# Replacements in an antibody Fv against a PqqD family protein

The target is a PqqD family protein from the Terrabacteria group, possibly a single domain of it: MSAPFLAAELDGEVVLLDVAKARLIHLDSAARRVWEACEGRTTAEMTATLGGPEQHLAESLRSLADAGVLWEEDGRWRRASLRWVGPR

The starting Fv, numbered sequentially along each chain: VH: EVQLVESGGGLVQPGGSLRLSCAASGFTSGILAIHWVRQAPGKGLEWVASINLITGYTSYADSVKGRFTISADTSKNTAYLQMNSLRAEDTAVYYCARWTLRKSGSGIFTSMRDYWGQGTLVTVSS VL: DIQMTQSPSSLSASVGDRVTITCRASQSIYNFFAWYQQKPGKAPKLLIYSASNLDSGVPSRFSGSRSGTDFTLTISSLQPEDFATYYCQQDGYDGDTFGQGTKVEIK

Predicted starting complex, target first:
């Protein structure tokens, strides 16, 4: 269950806007990397793919989930729906 | 330092109209949205309307839809609330508030309401 | 609409007491949640944003936490300047919704 975000890229970072709520979420390049890599993967698969300390990945996934831009479903991460605006 | 100053409140009869203004001064670029929140005497806070300054999207509480219109003039750093068909239950102090970005997690920034004006009183009475 | 159910509606406490205020959202709002303090005749002041982050200049005796749809504001050692009304607020869905408020009074 997710509402679409409008997504725009800015210098390798992502800004997500919930149009209906005037809510804005900015992901820096590190958070964007986790967010983009998560779709359809388990946490273990993400650790293997992204590398780095497992503690940092878990913290990033928790923060993103708390912001509602991803969630875990049947052991796999799902990314919130989005529509890209402007040049990508 | 950011200041938000509301004006335009006063006494008005039921069915009347008022236009509230929210003038911003001292703020840096990056205001994302302006909100109106009201508080009836002795009661809690009630959101009224919002305008997204990036997209122009507006939203309204059900209690004011069709009667109130929010707008903004970014060249004057001012937001407005046009209130029509006023009712006794619209009597309240009206605050404006702005959104800005704050860090909310590792590499994540989210908008939140961090500055409020002092409020302007609207009294709707016969 | 998302309803925010805040409790208690009022409480009496002494300086130095630990005070806990709770707020429940009627559905998931993730961390799109804030706590505000309001003193008589003044505008609300942001205390906690994104459920658990202290706003700049807010004393460390204030803290916020989230468990599912339950949110808690804690004042670890109440000070004289903390007597005020506290409001929770969701800012994630269908406009903003505030709790009913909790008035904290001197015992």
């Amino acid at each position: 269950m997710s509402a679409p975000f409008l997504a725009a890229e800015l210098d390798g970072e992502v800004v997500l806007l919930d149009v209906a709520k005037a809510r804005l979420i900015h992901l820096d390049s590190a958070a964007r990397r986790v967010w983009e890599a998560c779709e359809g993967r388990t946490t273990a698969e993400m650790t293997a793919t992204l590398g780095g300390p497992e503690q940092h990945l878990a913290e990033s996934l928790r923060s993103l989930a708390d912001a509602g831009v991803l969630w875990e479903e049947d052991g796999r991460w799902r990314r919130a729906s989005l529509r890209w605006v402007g040049p990508r | 330092e950011v200041q938000l100053v509301e004006s335009g409140g006063g006494l008005v009869q039921p069915g009347g109209s008022l236009r509230l203004s929210c003038a911003a001064s001292g703020f840096t670029s990056g205001i994302l949205a302006i909100h109106w929140v009201r508080q009836a005497p002795g009661k809690g806070l009630e959101w009224v309307a919002s305008i997204n300054l990036i997209t122009g999207y507006t939203s309204y509480a059900d209690s004011v839809k069709g009667r109130f219109t929010i707008s903004a003039d970014t060249s004057k750093n001012t937001a407005y609330l046009q209130m029509n068909s006023l009712r006794a239950e619209d009597t309240a102090v009206y605050y404006c508030a702005r959104w800005t970005l704050r860090k909310s997690g590792s590499g994540i920034f989210t908008s939140m309401r961090d500055y409020w004006g002092q409020g302007t009183l609207v009294t709707v009475s016969s | 609409d998302i309803q925010m159910t805040q409790s208690p509606s009022s409480l009496s406490a002494s300086v130095g007491d630990r005070v806990t205020i709770t707020c429940r959202a009627s559905q998931s709002i993730y961390n799109f949640f804030a706590w505000y303090q309001q003193k008589p005749g003044k505008a609300p002041k942001l205390l906690i944003y994104s459920a658990s982050n202290l706003d700049s200049g807010v004393p460390s005796r204030f803290s916020g936490s989230r468990s599912g749809t339950d949110f808690t504001l804690t004042i670890s050692s109440l000070q004289p300047e903390d007597f005020a009304t506290y409001y929770c607020q969701q800012d994630g869905y269908d406009g903003d919704t505030f709790g009913q408020g909790t008035k904290v009074e001197i015992k």

All structures and binding outcomes here are computed, and none has been tested experimentally.

1. Light p.Tyr30His changes a CDR-L1 ring resting on target Gly68, and light p.Asp91Asn neutralizes a CDR-L3 residue grazing target Arg23. The variant is predicted to lose affinity relative to the starting design, which remains the template. No reliable pose emerges, so contacts cannot explain the loss.

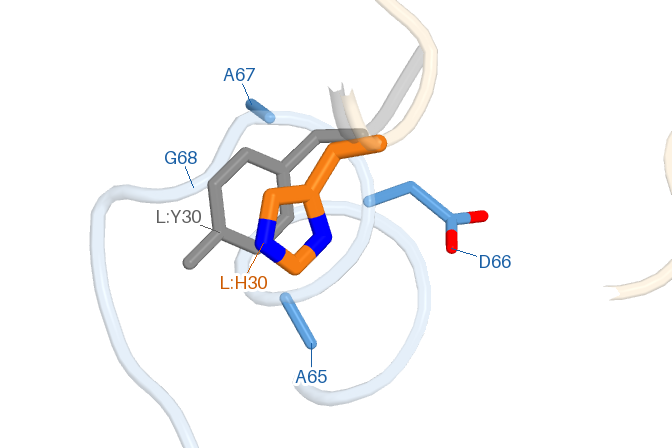
Light p.Tyr30His near target Asp66 to Gly68, with the old side chain gray, the new one orange and the target blue. Only one of the repeated predictions is pictured each time, with dashes for its possible hydrogen bonds; the discussion ignores those that don't recur across predictions.

2. Heavy p.Gly105Thr alters a CDR-H3 residue brushing target Ser63, while light p.Tyr93Glu removes a CDR-L3 ring lying against target Lys21. The modeled interaction loses strength against the template. The pose is uncertain, giving no evidence that glutamate pairs with the lysine.

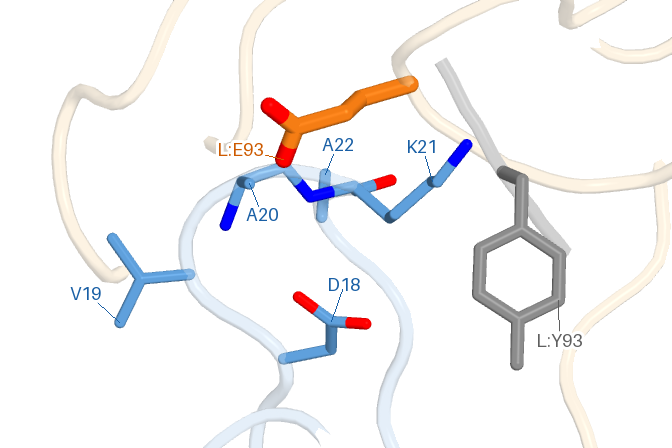
Light p.Tyr93Glu beside target Asp18 to Ala22.

3. In CDR-H3, heavy p.Leu101Ala shortens a side chain touching target Leu24, and heavy p.Phe109Arg changes a residue backbone-bonded to target His26. Predicted affinity trails the template's. The binder cannot be placed reliably, though losing two hydrophobic side chains may be the cost.

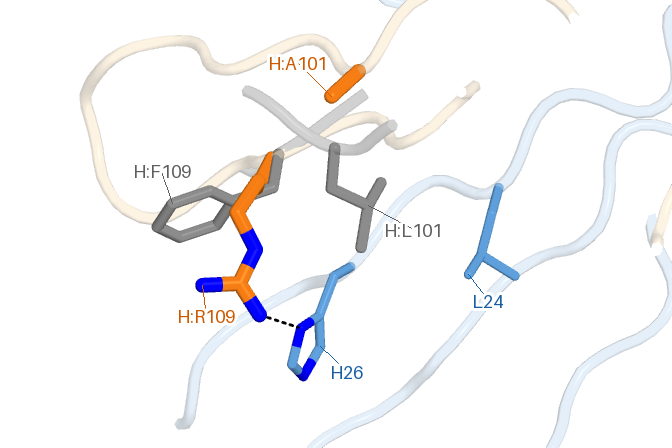
Heavy p.Leu101Ala and p.Phe109Arg with target Leu24 and His26.

4. Heavy p.Gly107Val adds a side chain where the CDR-H3 backbone bonds to target Asp28, and light p.Tyr30Asn replaces the ring on target Gly68. The pair is likely highly beneficial for binding and becomes the template. The pose shifts: heavy Val107 takes over target Leu27, Ser63 and Leu64 from heavy Ile108. Light Asn30 meets target Trp71 and Ala80 and bonds to the backbone of target Ser81. Valine plausibly suits this leucine-rich patch, although neither replacement is tested alone.

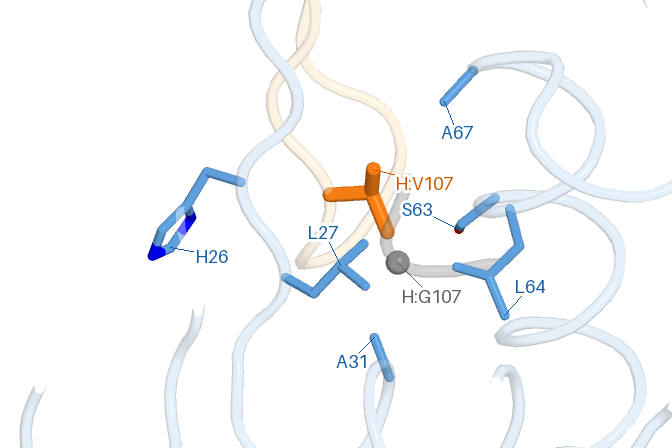
Heavy p.Gly107Val among target Leu27, Ser63 and Leu64.

5. Heavy p.Thr55Val removes a CDR-H2 hydroxyl bonded to the backbone of target Val19, and heavy p.Leu101Trp enlarges a residue now just grazing target Leu24. The variant is expected to lose much of the template's affinity. No dependable pose results; the missing hydroxyl or the bulky indole could be responsible.

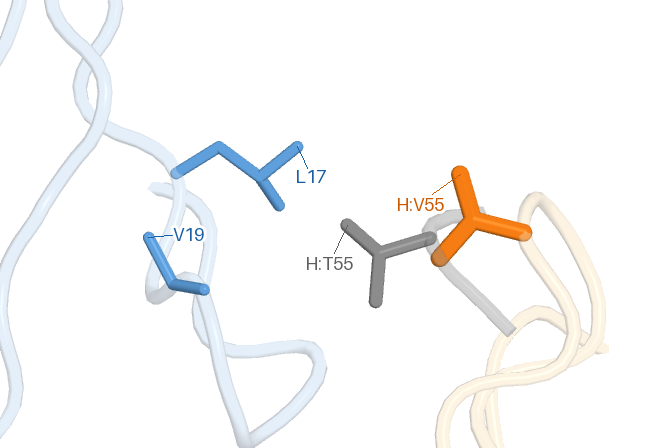
Heavy p.Thr55Val near target Leu17 and Val19.

6. Heavy p.Tyr57Ser removes a CDR-H2 ring from target Ala20, and light p.Phe32Leu removes a CDR-L1 ring from target Arg23, Gly68 and Leu82. The computed interaction is far weaker than the template's. Heavy Ser57 makes no lasting contact, and light Leu32 keeps only target Arg23, suggesting that the smaller side chains cover too little surface.

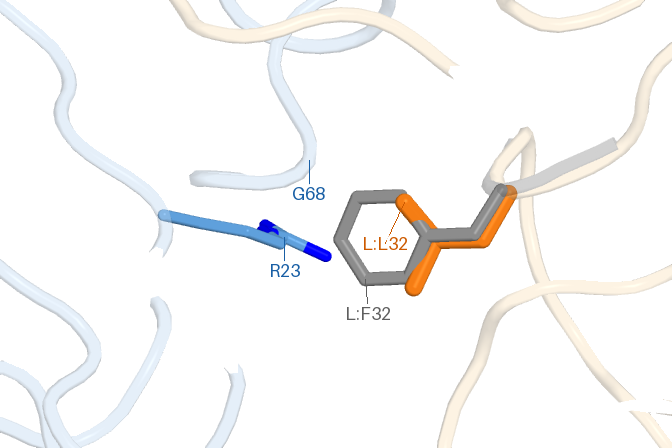
Light p.Phe32Leu with target Arg23 and Gly68.

7. Heavy p.Tyr57Phe strips the hydroxyl from the ring on target Ala20, while light p.Tyr49Lys puts a charge at a framework position skimming target Asp66. Predicted affinity falls far below the template's. With the pose unresolved, neither replacement can be singled out.

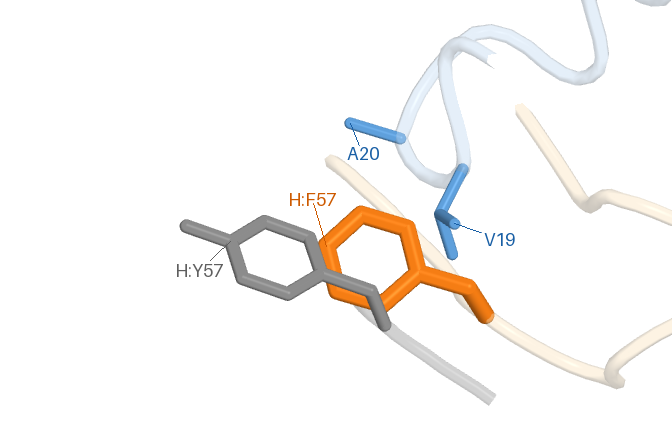
Heavy p.Tyr57Phe beside target Val19 and Ala20.

8. Light p.Asn31Ser shortens a CDR-L1 residue touching target Gly68 and Trp71, and light p.Tyr93Phe alters a ring now lying on target Met1 and Ser2. Relative to the template, the pair is likely very detrimental to binding. Both changes are conservative, and the uncertain model leaves the loss unexplained.

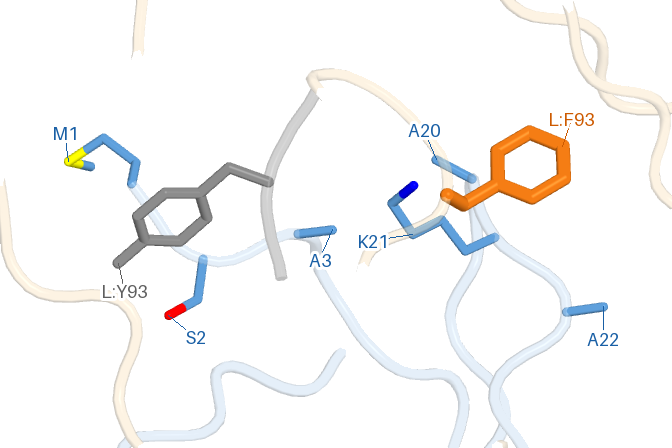
Light p.Tyr93Phe near target Met1, Ser2 and Lys21.

9. Light p.Phe32Glu puts an acid in place of the ring on target Arg23, Gly68 and Leu82, and light p.Tyr93Ser removes the ring on target Met1 and Ser2. The variant is predicted to lose substantial affinity against the template. No trustworthy pose forms; a nearby arginine may not compensate for lost aromatic packing.

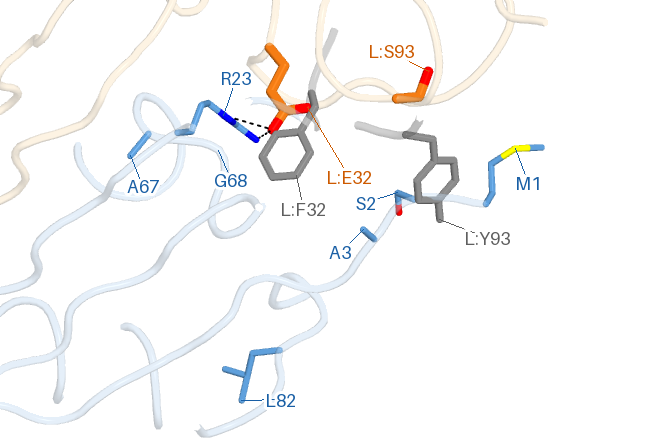
Light p.Phe32Glu and p.Tyr93Ser with target Met1, Ser2, Arg23 and Gly68.

10. Heavy p.Ile108Gly removes the side chain of a residue now backbone-bonded to target His26, and light p.Tyr93His changes the ring on target Met1 and Ser2. The modeled interaction weakens sharply against the template. The pose is unreliable, but glycine might leave CDR-H3 too flexible to pair with the target's strand.

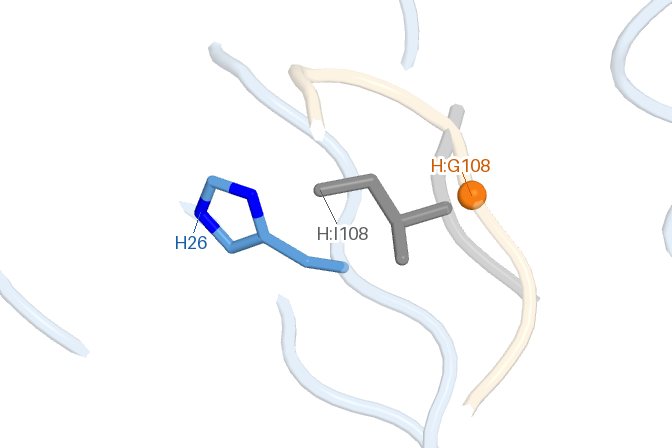
Heavy p.Ile108Gly opposite target His26.

11. Heavy p.Ser106Asn lengthens a residue hydrogen-bonded to target Asp28, and heavy p.Ile108Thr changes the backbone partner of target His26. Predicted affinity exceeds the template's, and both are carried forward. Heavy Asn106 bonds to target Asp28 through side chain and backbone and also touches target Ala31. Heavy Thr108, β-branched like isoleucine, keeps its backbone bond. The added contacts may outweigh the loss of a salt bridge between light Asp91 and target Arg23.

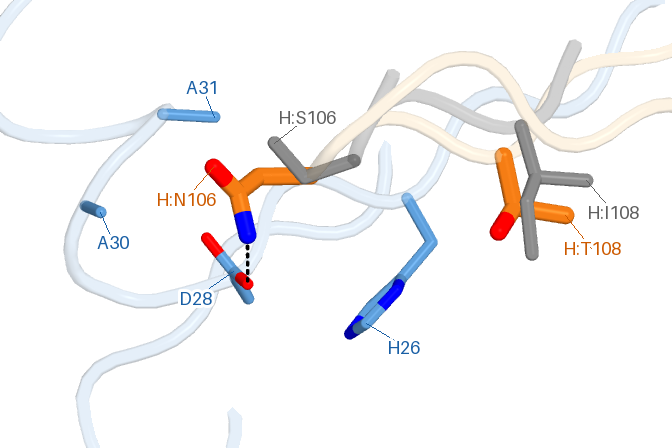
Heavy p.Ser106Asn and p.Ile108Thr with target His26, Asp28 and Ala31.

12. Heavy p.Ser104Leu replaces a CDR-H3 residue hydrogen-bonded to target Ser63, and heavy p.Phe109Tyr adds a hydroxyl to a ring against target Ile25, Asp66 and Ala67. The pair is likely to harm binding greatly, so the template stays. Heavy Leu104 bonds to target Ser63 through its backbone, and heavy Tyr109 keeps the ring's neighbors, but heavy Thr55 loses its bond to target Val19. Burying the new hydroxyl may be costly.

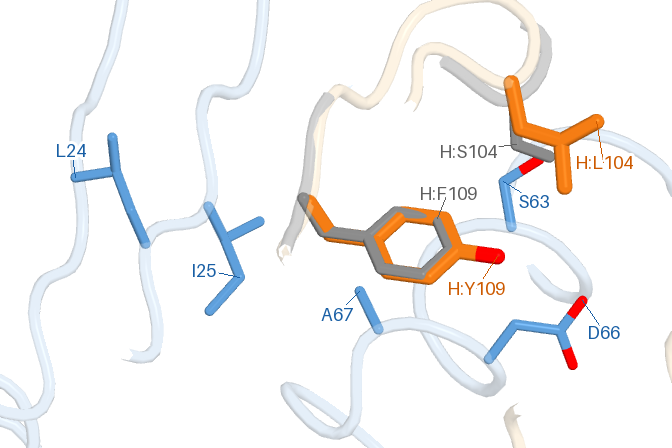
Heavy p.Ser104Leu and p.Phe109Tyr near target Ile25, Ser63, Asp66 and Ala67.

13. Heavy p.Phe109Tyr, at the same site, is paired with light p.Gly92Leu, in a CDR-L3 residue whose backbone bonds to target Arg23. The variant is expected to bind far more weakly than the template. Light Leu92 loses that bond and only grazes target Asp18 and Lys21, while light Gly95 and heavy Thr55 also lose hydrogen bonds. Leucine may distort the loop, and the tyrosine remains suspect.

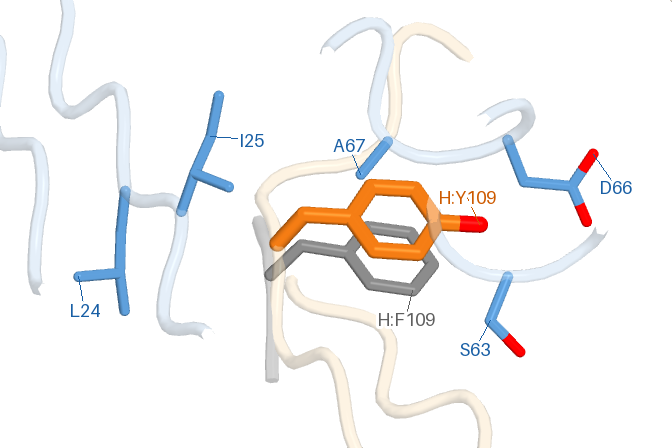
Heavy p.Phe109Tyr among target Ile25, Asp66 and Ala67.

14. Heavy p.Trp99Leu shrinks a CDR-H3 residue covering target Lys21, Ala22 and Arg23, and heavy p.Ser104Leu again replaces the partner of target Ser63. The computed interaction gains strength, making this the template. Heavy Leu99 scarcely reaches target Lys21, while heavy Leu104 bonds to target Ser63 through its backbone and rests on target Asp66. Light Asp91 regains its salt bridge, but light Asp96 loses one to target Lys21 and heavy Thr55 loses its bond. These trades do not clearly explain the gain, though they point to the tyrosine as the liability in variant 12.

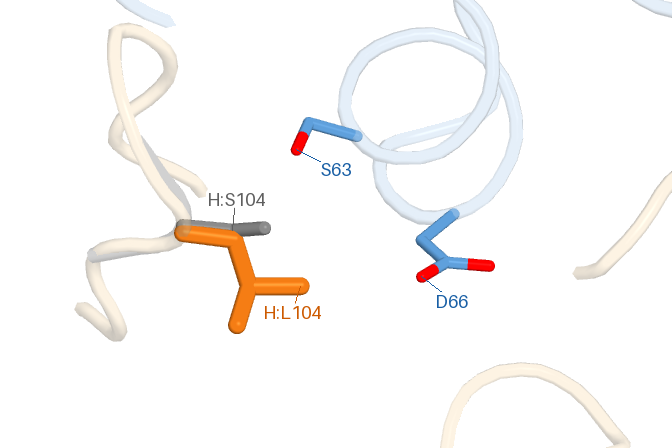
Heavy p.Ser104Leu with target Ser63 and Asp66.

15. Heavy p.Tyr57Thr removes the ring on target Val19 and Ala20, and heavy p.Thr110Gln changes a CDR-H3 residue that touches target Arg23 and grips the backbone of target Leu24. Predicted affinity trails the template's by a wide margin. No pose is dependable; glutamine may be too long to reproduce threonine's close hydrogen bond.

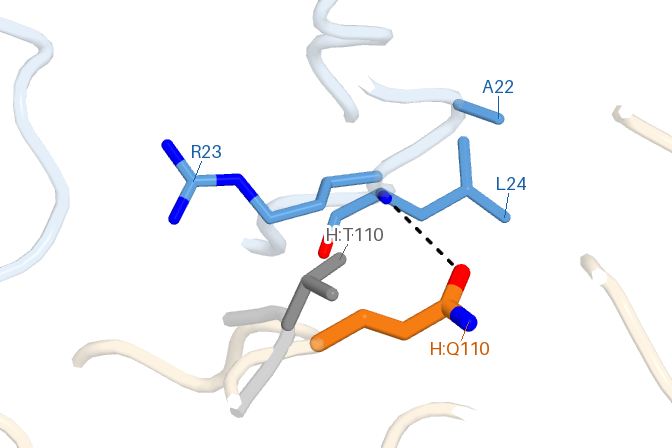
Heavy p.Thr110Gln beside target Ala22, Arg23 and Leu24.

16. Heavy p.Phe109Tyr, against target Ile25, Asp66 and Ala67, is combined with light p.Phe32Leu, replacing the ring on target Arg23 and Gly68. The pair is likely strongly detrimental to binding, and the template stands. Heavy Tyr109 keeps its neighbors, but light Leu32 loses target Gly68. New salt bridges to target Lys21 apparently cannot offset changing both phenylalanines.

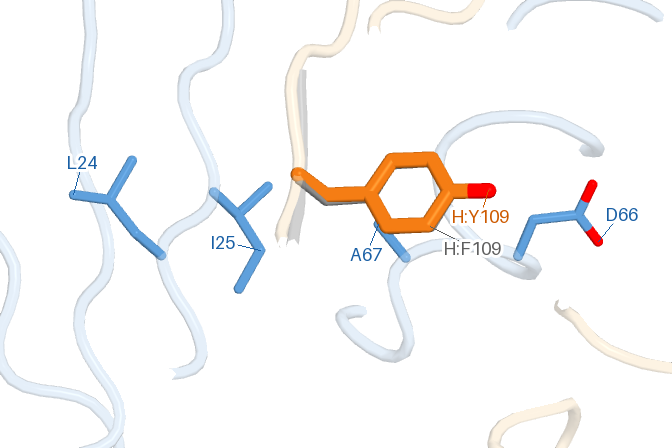
Heavy p.Phe109Tyr with target Ile25, Asp66 and Ala67.

Variant 14 is the best overall, with a confidently modeled interface and predicted binding far better than the start. It carries heavy p.Trp99Leu, p.Ser104Leu, p.Ser106Asn, p.Gly107Val and p.Ile108Thr, plus light p.Tyr30Asn: VH: EVQLVESGGGLVQPGGSLRLSCAASGFTSGILAIHWVRQAPGKGLEWVASINLITGYTSYADSVKGRFTISADTSKNTAYLQMNSLRAEDTAVYYCARLTLRKLGNVTFTSMRDYWGQGTLVTVSS VL: DIQMTQSPSSLSASVGDRVTITCRASQSINNFFAWYQQKPGKAPKLLIYSASNLDSGVPSRFSGSRSGTDFTLTISSLQPEDFATYYCQQDGYDGDTFGQGTKVEIK

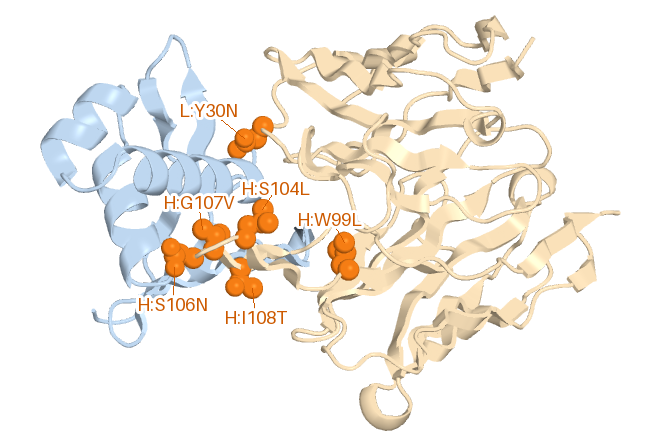
The final complex, with the target pale blue, the binder pale orange and the replaced side chains as orange spheres.

The predictions favor a CDR-H3 that pairs with the target's strand at Leu24 and His26, using β-branched residues such as heavy Thr108 and Thr110. Around this, they favor a compact hydrophobe at heavy 107 for target Leu27 and Leu64, an amide at heavy 106 for target Asp28, and phenylalanine at heavy 109 for target Ile25 and Ala67. Leucine is accepted at heavy 99 and 104. On the flanks, heavy Tyr57 covers target Val19 and Ala20, light Asn30 meets target Gly68 and Trp71, and light Phe32 and Asp91 hold target Arg23.

The predictions disfavor tyrosine at heavy 109, glycine at heavy 108, bulk at light 92, and replacing heavy Tyr57, heavy Leu101, light Phe32 or light Tyr93. Charges introduced near oppositely charged target residues bring no predicted gain. Because every replacement comes in a pair, each of these preferences is an inference.